# Mutations in a nanobody designed against a DUF1653 domain-containing protein

Target, a DUF1653 domain-containing protein: MNDKITLGKYRHYKGNEYYVEDVARHSEDLSYLVVYRCLYGEFGLWVRPLEMFLEDVTIDGVVQPRFAYQGPLTSADIDAMPEAVRAKVLANQ

Starting nanobody, numbered sequentially along the chain: QVQLQESGGGLVQAGGSLRLSCAASGNISDDDYMGWYRQAPGKEREFVAAILSSGNTYYADSVKGRFTISRDNAKNTVYLQMNSLKPEDTAVYYCASGLVRYWGQGTQVTVSS

Co-folded model of the target and the binder:
Amino acid sequence: MNDKITLGKYRHYKGNEYYVEDVARHSEDLSYLVVYRCLYGEFGLWVRPLEMFLEDVTIDGVVQPRFAYQGPLTSADIDAMPEAVRAKVLANQ
Amino acid sequence: QVQLQESGGGLVQAGGSLRLSCAASGNISDDDYMGWYRQAPGKEREFVAAILSSGNTYYADSVKGRFTISRDNAKNTVYLQMNSLKPEDTAVYYCASGLVRYWGQGTQVTVSS
């Protein structure tokens, strides 16, 4: 599954950042779902169809990725996490 | 390419101490974090400790108060001071670099009762 998407930090075109943790399969239709976590607010965990996560969007005539890869998590990203979230992220490295 | 080399493992009696070292070579980003993980036979690898570029440190609950992670930036070396060792600390200990996801070869720590 790693060939489909690079795990790591992504920036949504509106500016918020997310951590893509994994790719899962939908048990009913076998499609791929991106499992990702907000790097802001309550740091909630979400899923989105893989193709929708990777698609481009057009904003004011400019085509750009909906989510742009930024690289792996940084020390600053880890420091900003609530303790429970940080423990899970460090354990899953 | 980054290379990580662990050292300092061995056999020690319960209650004893060991200090593990991880020498890093290659270009390590200022944003990188370094950590220690361990794997006992038949178990999944588990987190032990991390030191961030900020200097902040984080520990698994099972080692808090007994283990201390530190870093010498001049030597590109991360240390794990392990005190009050218990038989359940027996494992292969791996050094890891979070940003580049590199792992060392591991060093065996065996704590006898």

All structures and changes in binding reported here were predicted, not measured.

## L52G/G98I

Following L52G/G98I, the complex was predicted to be more stable than with the starting nanobody. Glycine removed the packing of CDR2 residue L52 against target S75, I78 and D79, while isoleucine gave CDR3 position 98 a contact with target Q93. Binder Y33 switched its hydrogen bond from target Q93 to D79, and binder S53 lost its bonds to target S75. Neither mutation could be credited alone, and both were carried forward in the template, the best design so far.

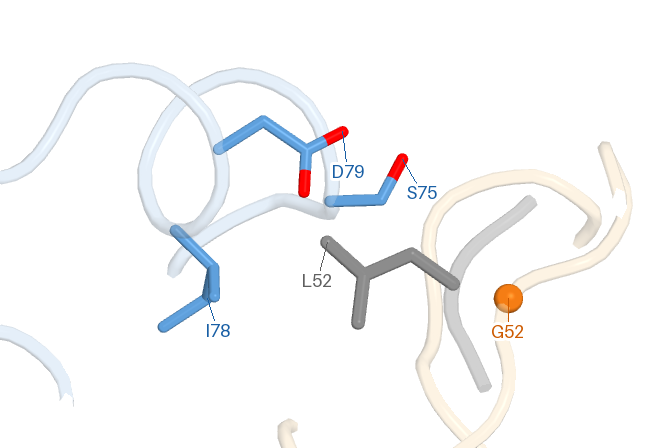
L52G near target S75, I78 and D79, with the old side chain in gray, the new residue in orange and target residues in blue. These views use one predicted model apiece and draw its polar contacts as dashes; the discussion ignores those that don't recur across predictions.

## Y58F/I98E

According to the structural model, Y58F/I98E greatly decreased binding. In the template, CDR2 residue Y58 hydrogen-bonded to target D79 and lay against target R86 and L90, while binder I98 touched target Q93. The mutant could not be placed reliably, so the missing hydroxyl and the added charge were only possible causes. The template was kept.

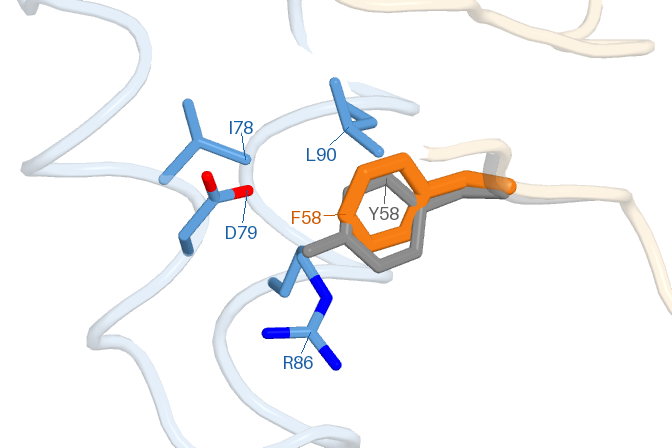
Y58F superimposed on the template's pose, with target I78, D79, R86 and L90.

## I98G/V100T

Predicted affinity for the I98G/V100T mutant went down sharply. In CDR3, I98 had rested against target Q93 and V100 against target P72. The nanobody shifted, leaving G98 only grazing target P72 and T100 only grazing target N92, and binder W103 lost target Q93. New backbone hydrogen bonds to target S75 apparently could not replace this packing, and both mutations were discarded.

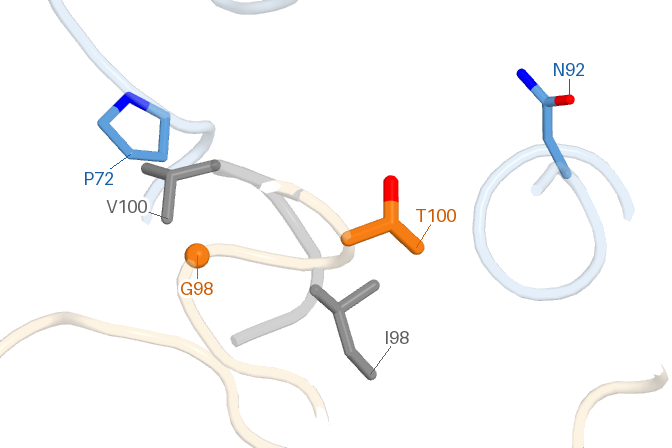
I98G/V100T with target P72 and N92, the template superimposed on the mutant's pose.

## N56D

What N56D did was greatly reduce predicted binding. The CDR2 asparagine had hydrogen-bonded to target D79. Aspartate, similar in size but lacking the amide donor, put a negative charge beside that carboxylate. Repulsion in place of a hydrogen bond was the likely cause, and N56 was retained.

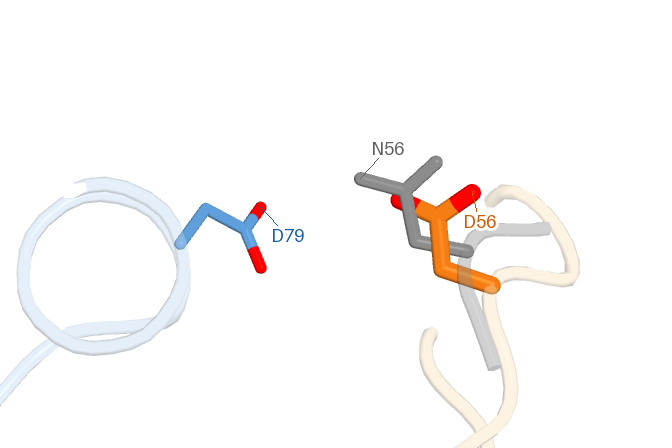
N56D beside target D79.

## Y58L/L99Y

When Y58L/L99Y was examined, modelled binding was severely diminished. Binder Y58 had engaged target D79, R86 and L90, and CDR3 residue L99 had lain against target L73, T74 and I78. The mutations removed a hydrogen-bonding group at one site and added a bulkier, more polar ring at the other. No dependable structure emerged to separate these effects, and the template stood.

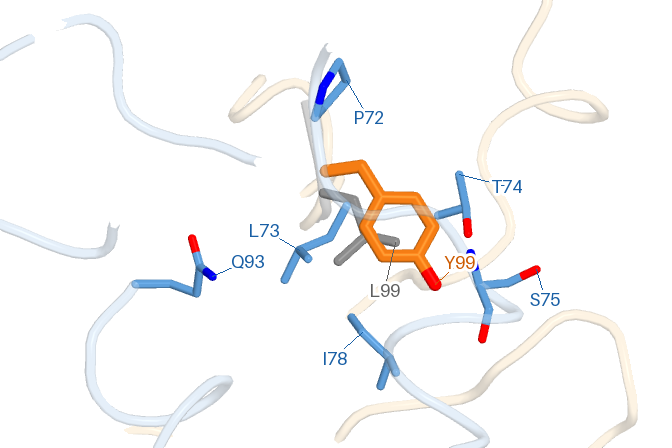
L99Y among target P72, L73, T74, S75, I78 and Q93.

## L99F

The predicted effect of L99F on affinity was beneficial. Phenylalanine kept leucine's contacts with target L73 and I78, gave up target T74, and reached target V89, L90 and Q93. The larger nonpolar ring probably filled this mostly hydrophobic patch more completely. Binder D31 and D32 also gained backbone hydrogen bonds to target S75, and framework Y37 met target Q93. L99F entered the template.

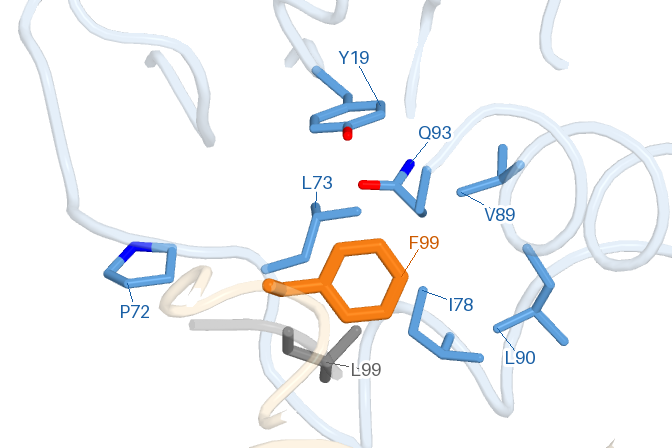
L99F with target residues including L73, I78, V89, L90 and Q93.

## Y33L/S53G

Following Y33L/S53G, the modelled complex was more stable. In CDR1, leucine preserved tyrosine's packing against target S75 and I78 but lost its contact and hydrogen bond with target D79. In CDR2, glycine gave up serine's hydrogen bonds to target S75. Elsewhere, binder Y58 exchanged target L90 for I78, and framework K64 formed a salt bridge with target E83. The smaller residues may have let the surfaces settle together better, although their separate contributions were unknown. Both joined the template.

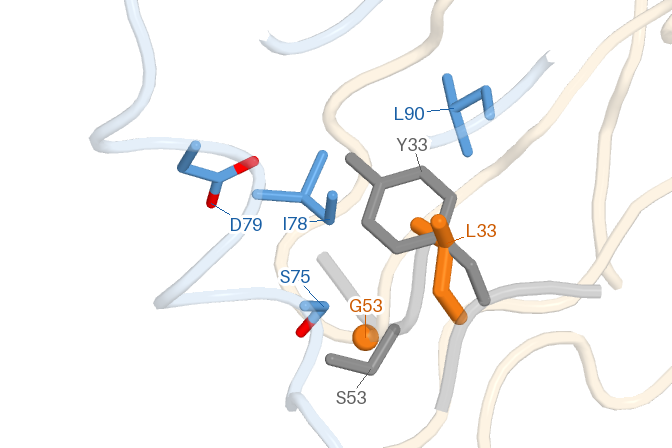
Y33L/S53G with target S75, I78, D79 and L90.

## S54A/Y58L

According to the structural model, S54A/Y58L strongly decreased binding. CDR2 residue S54 had only brushed target D79, and alanine made no consistent contact. Binder L58 still lay against target I78 and R86 but lacked tyrosine's hydrogen bond to target D79. The salt bridge to target E83 also disappeared. These polar losses plausibly outweighed new packing by binder I98 and W103, and the mutant was dropped.

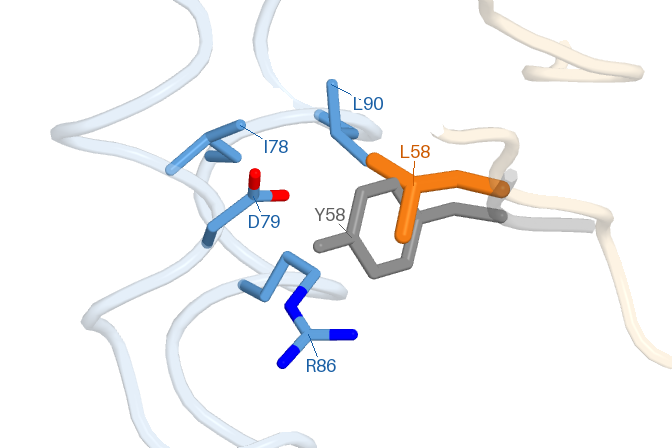
Y58L with target I78, D79, R86 and L90.

## N56R/Y58Q

Predicted affinity for the N56R/Y58Q mutant went down. Both binder positions lost their hydrogen bonds to target D79. Arginine still touched that residue but brought a positive charge close to target R86. Glutamine hydrogen-bonded to target R86 and contacted target L90 instead of I78, perhaps compensating in part. The template was unchanged.

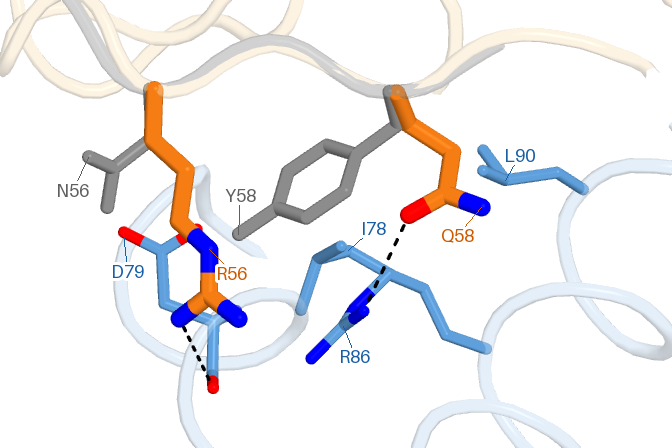
N56R/Y58Q with target I78, D79, R86 and L90.

## L33E/Y58K

What L33E/Y58K did was cut predicted binding substantially. Binder L33 had contacted target S75 and I78, and binder Y58 target I78, D79 and R86. Charged side chains may have been poorly suited to the nonpolar surface of target I78, but the mutant's placement was too uncertain to tell. Neither mutation was kept.

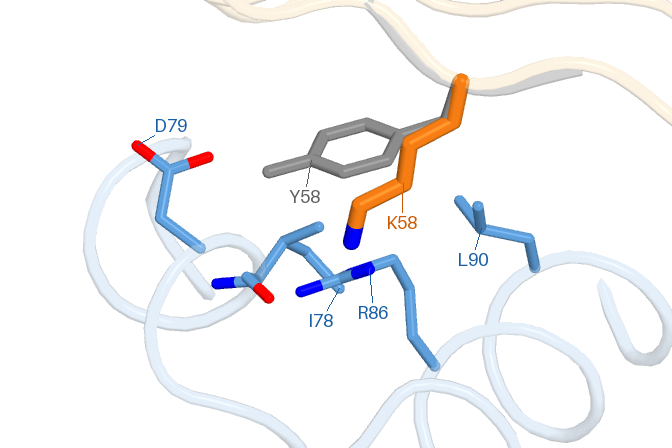
Y58K superimposed on the template's pose, with target I78, D79, R86 and L90.

## D32N/R101K

When D32N/R101K was examined, computed binding was essentially unaffected. CDR1 position 32 only skimmed target S75 with either residue, and lysine preserved the CDR3 arginine's hydrogen bond to target Q93. These conservative exchanges appeared tolerated but were not adopted.

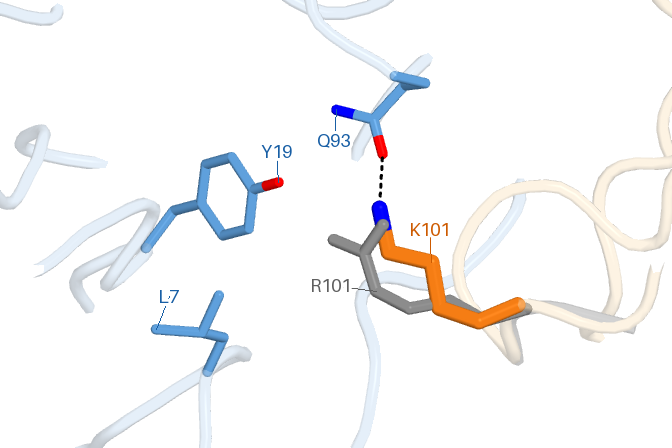
R101K with target L7, Y19 and Q93.

## D31N

Little effect on affinity was expected from D31N. Both versions of this CDR1 residue lay against target T74 and formed a backbone-to-backbone hydrogen bond with target S75. Neither contact required a charge, which probably explained the tolerance. The template kept D31.

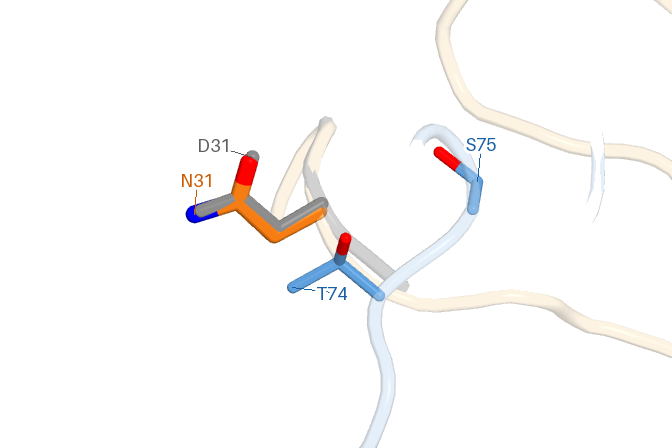
D31N with target T74 and S75.

## F99Q/R101D

Following F99Q/R101D, the complex was predicted to be far less stable. Binder F99 had nestled among target L73, I78, V89 and Q93, and binder R101 had hydrogen-bonded to target Q93. Replacing the ring with a polar amide and reversing the nearby charge could each have been harmful, but no reliable structure was obtained. The mutant was set aside.

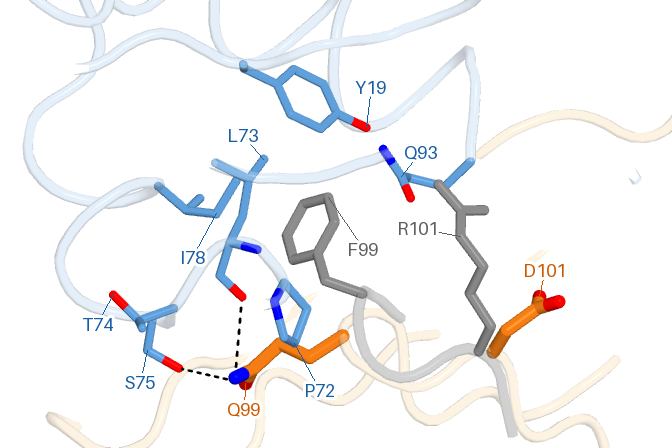
F99Q/R101D with target residues including Y19, L73, I78 and Q93.

## L33F

According to the structural model, L33F decreased binding. Phenylalanine retained the contacts with target S75 and I78 and added target L90. However, binder D31 lost its packing against target T74, and binder Y58 lost target I78. The ring may have displaced its neighbours, although new hydrogen bonds also formed, so the contacts did not fully explain the result. L33 remained.

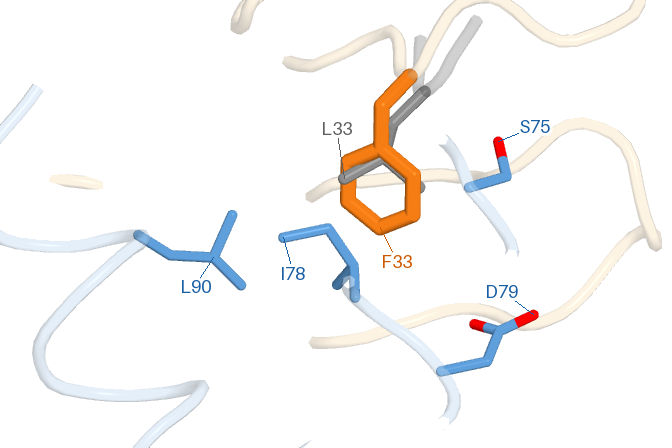
L33F with target S75, I78, D79 and L90.

## Y58P/F99L

Predicted affinity for the Y58P/F99L mutant fell steeply. No trustworthy arrangement replaced the contacts of binder Y58 around target D79 and binder F99 around target L73. Earlier templates had accommodated L99, so suspicion fell mainly on proline, which lacks the hydroxyl and can distort a strand. The template was retained.

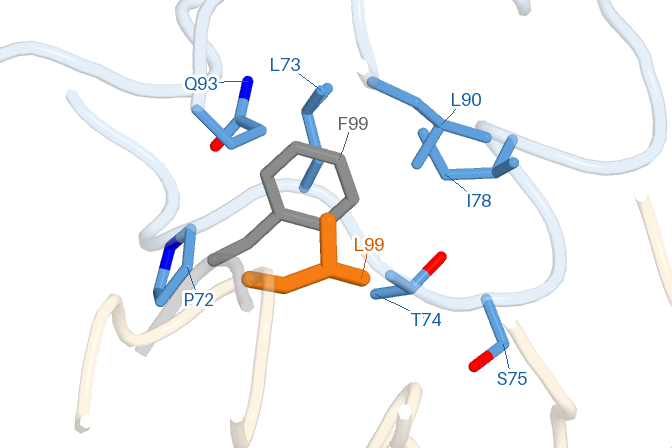
F99L with target residues including L73, I78, L90 and Q93.

## D31R/S54H

What D31R/S54H did was leave predicted binding about as it was. Despite the charge reversal, binder R31 kept the packing against target T74 and the backbone bond to target S75. Binder H54 lost serine's marginal contact with target D79. The salt bridge between binder K64 and target E83 also vanished, suggesting that it was dispensable. Neither mutation was carried forward.

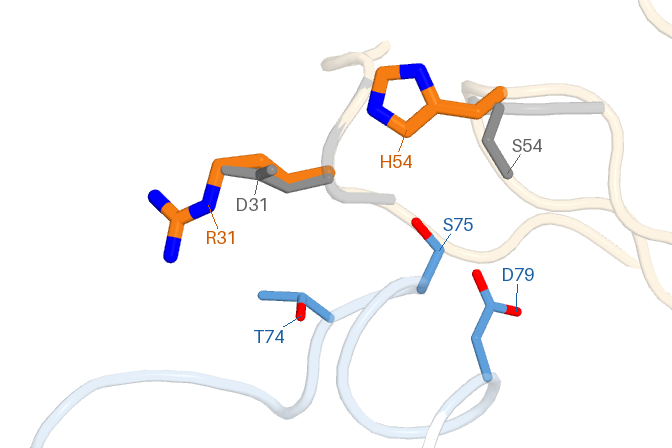
D31R/S54H with target T74, S75 and D79.

## Y33L/L52G/S53G/G98I/L99F

The best design combined these five mutations, had a confidently modelled interface and was predicted to bind far better than the starting nanobody.

Final sequence: QVQLQESGGGLVQAGGSLRLSCAASGNISDDDLMGWYRQAPGKEREFVAAIGGSGNTYYADSVKGRFTISRDNAKNTVYLQMNSLKPEDTAVYYCASIFVRYWGQGTQVTVSS

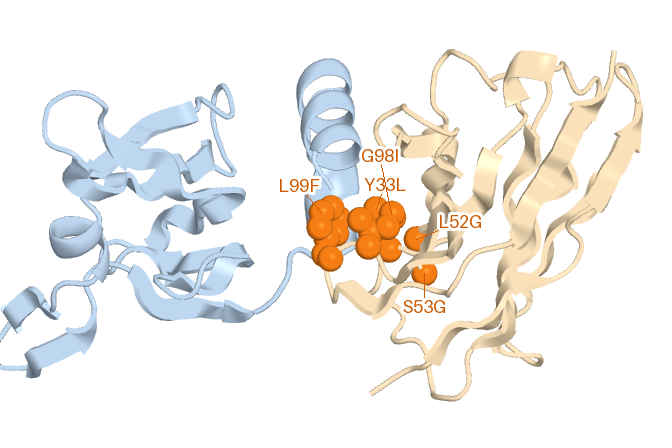
The final complex, with the target in pale blue, the nanobody in pale orange and side chains differing from the start as orange spheres.

The predictions favored nonpolar packing in CDR3 and CDR1. Phenylalanine was preferred to leucine at binder position 99, against target L73, I78 and V89, whereas leucine was preferred to phenylalanine at binder position 33, against target S75 and I78. Binder I98, beside target Q93, also appeared useful, though it was never tested alone.

In CDR2, the predictions favored neutral hydrogen-bond donors, N56 and Y58, facing target D79. Every replacement of Y58 fared worse, although each came with a second mutation. Binder positions 31, 32 and 54 tolerated some variation, and 101 accepted lysine. The models argued most clearly against an acid beside target D79 and, more tentatively, against charged or polar replacements at binder positions 33, 98 and 99.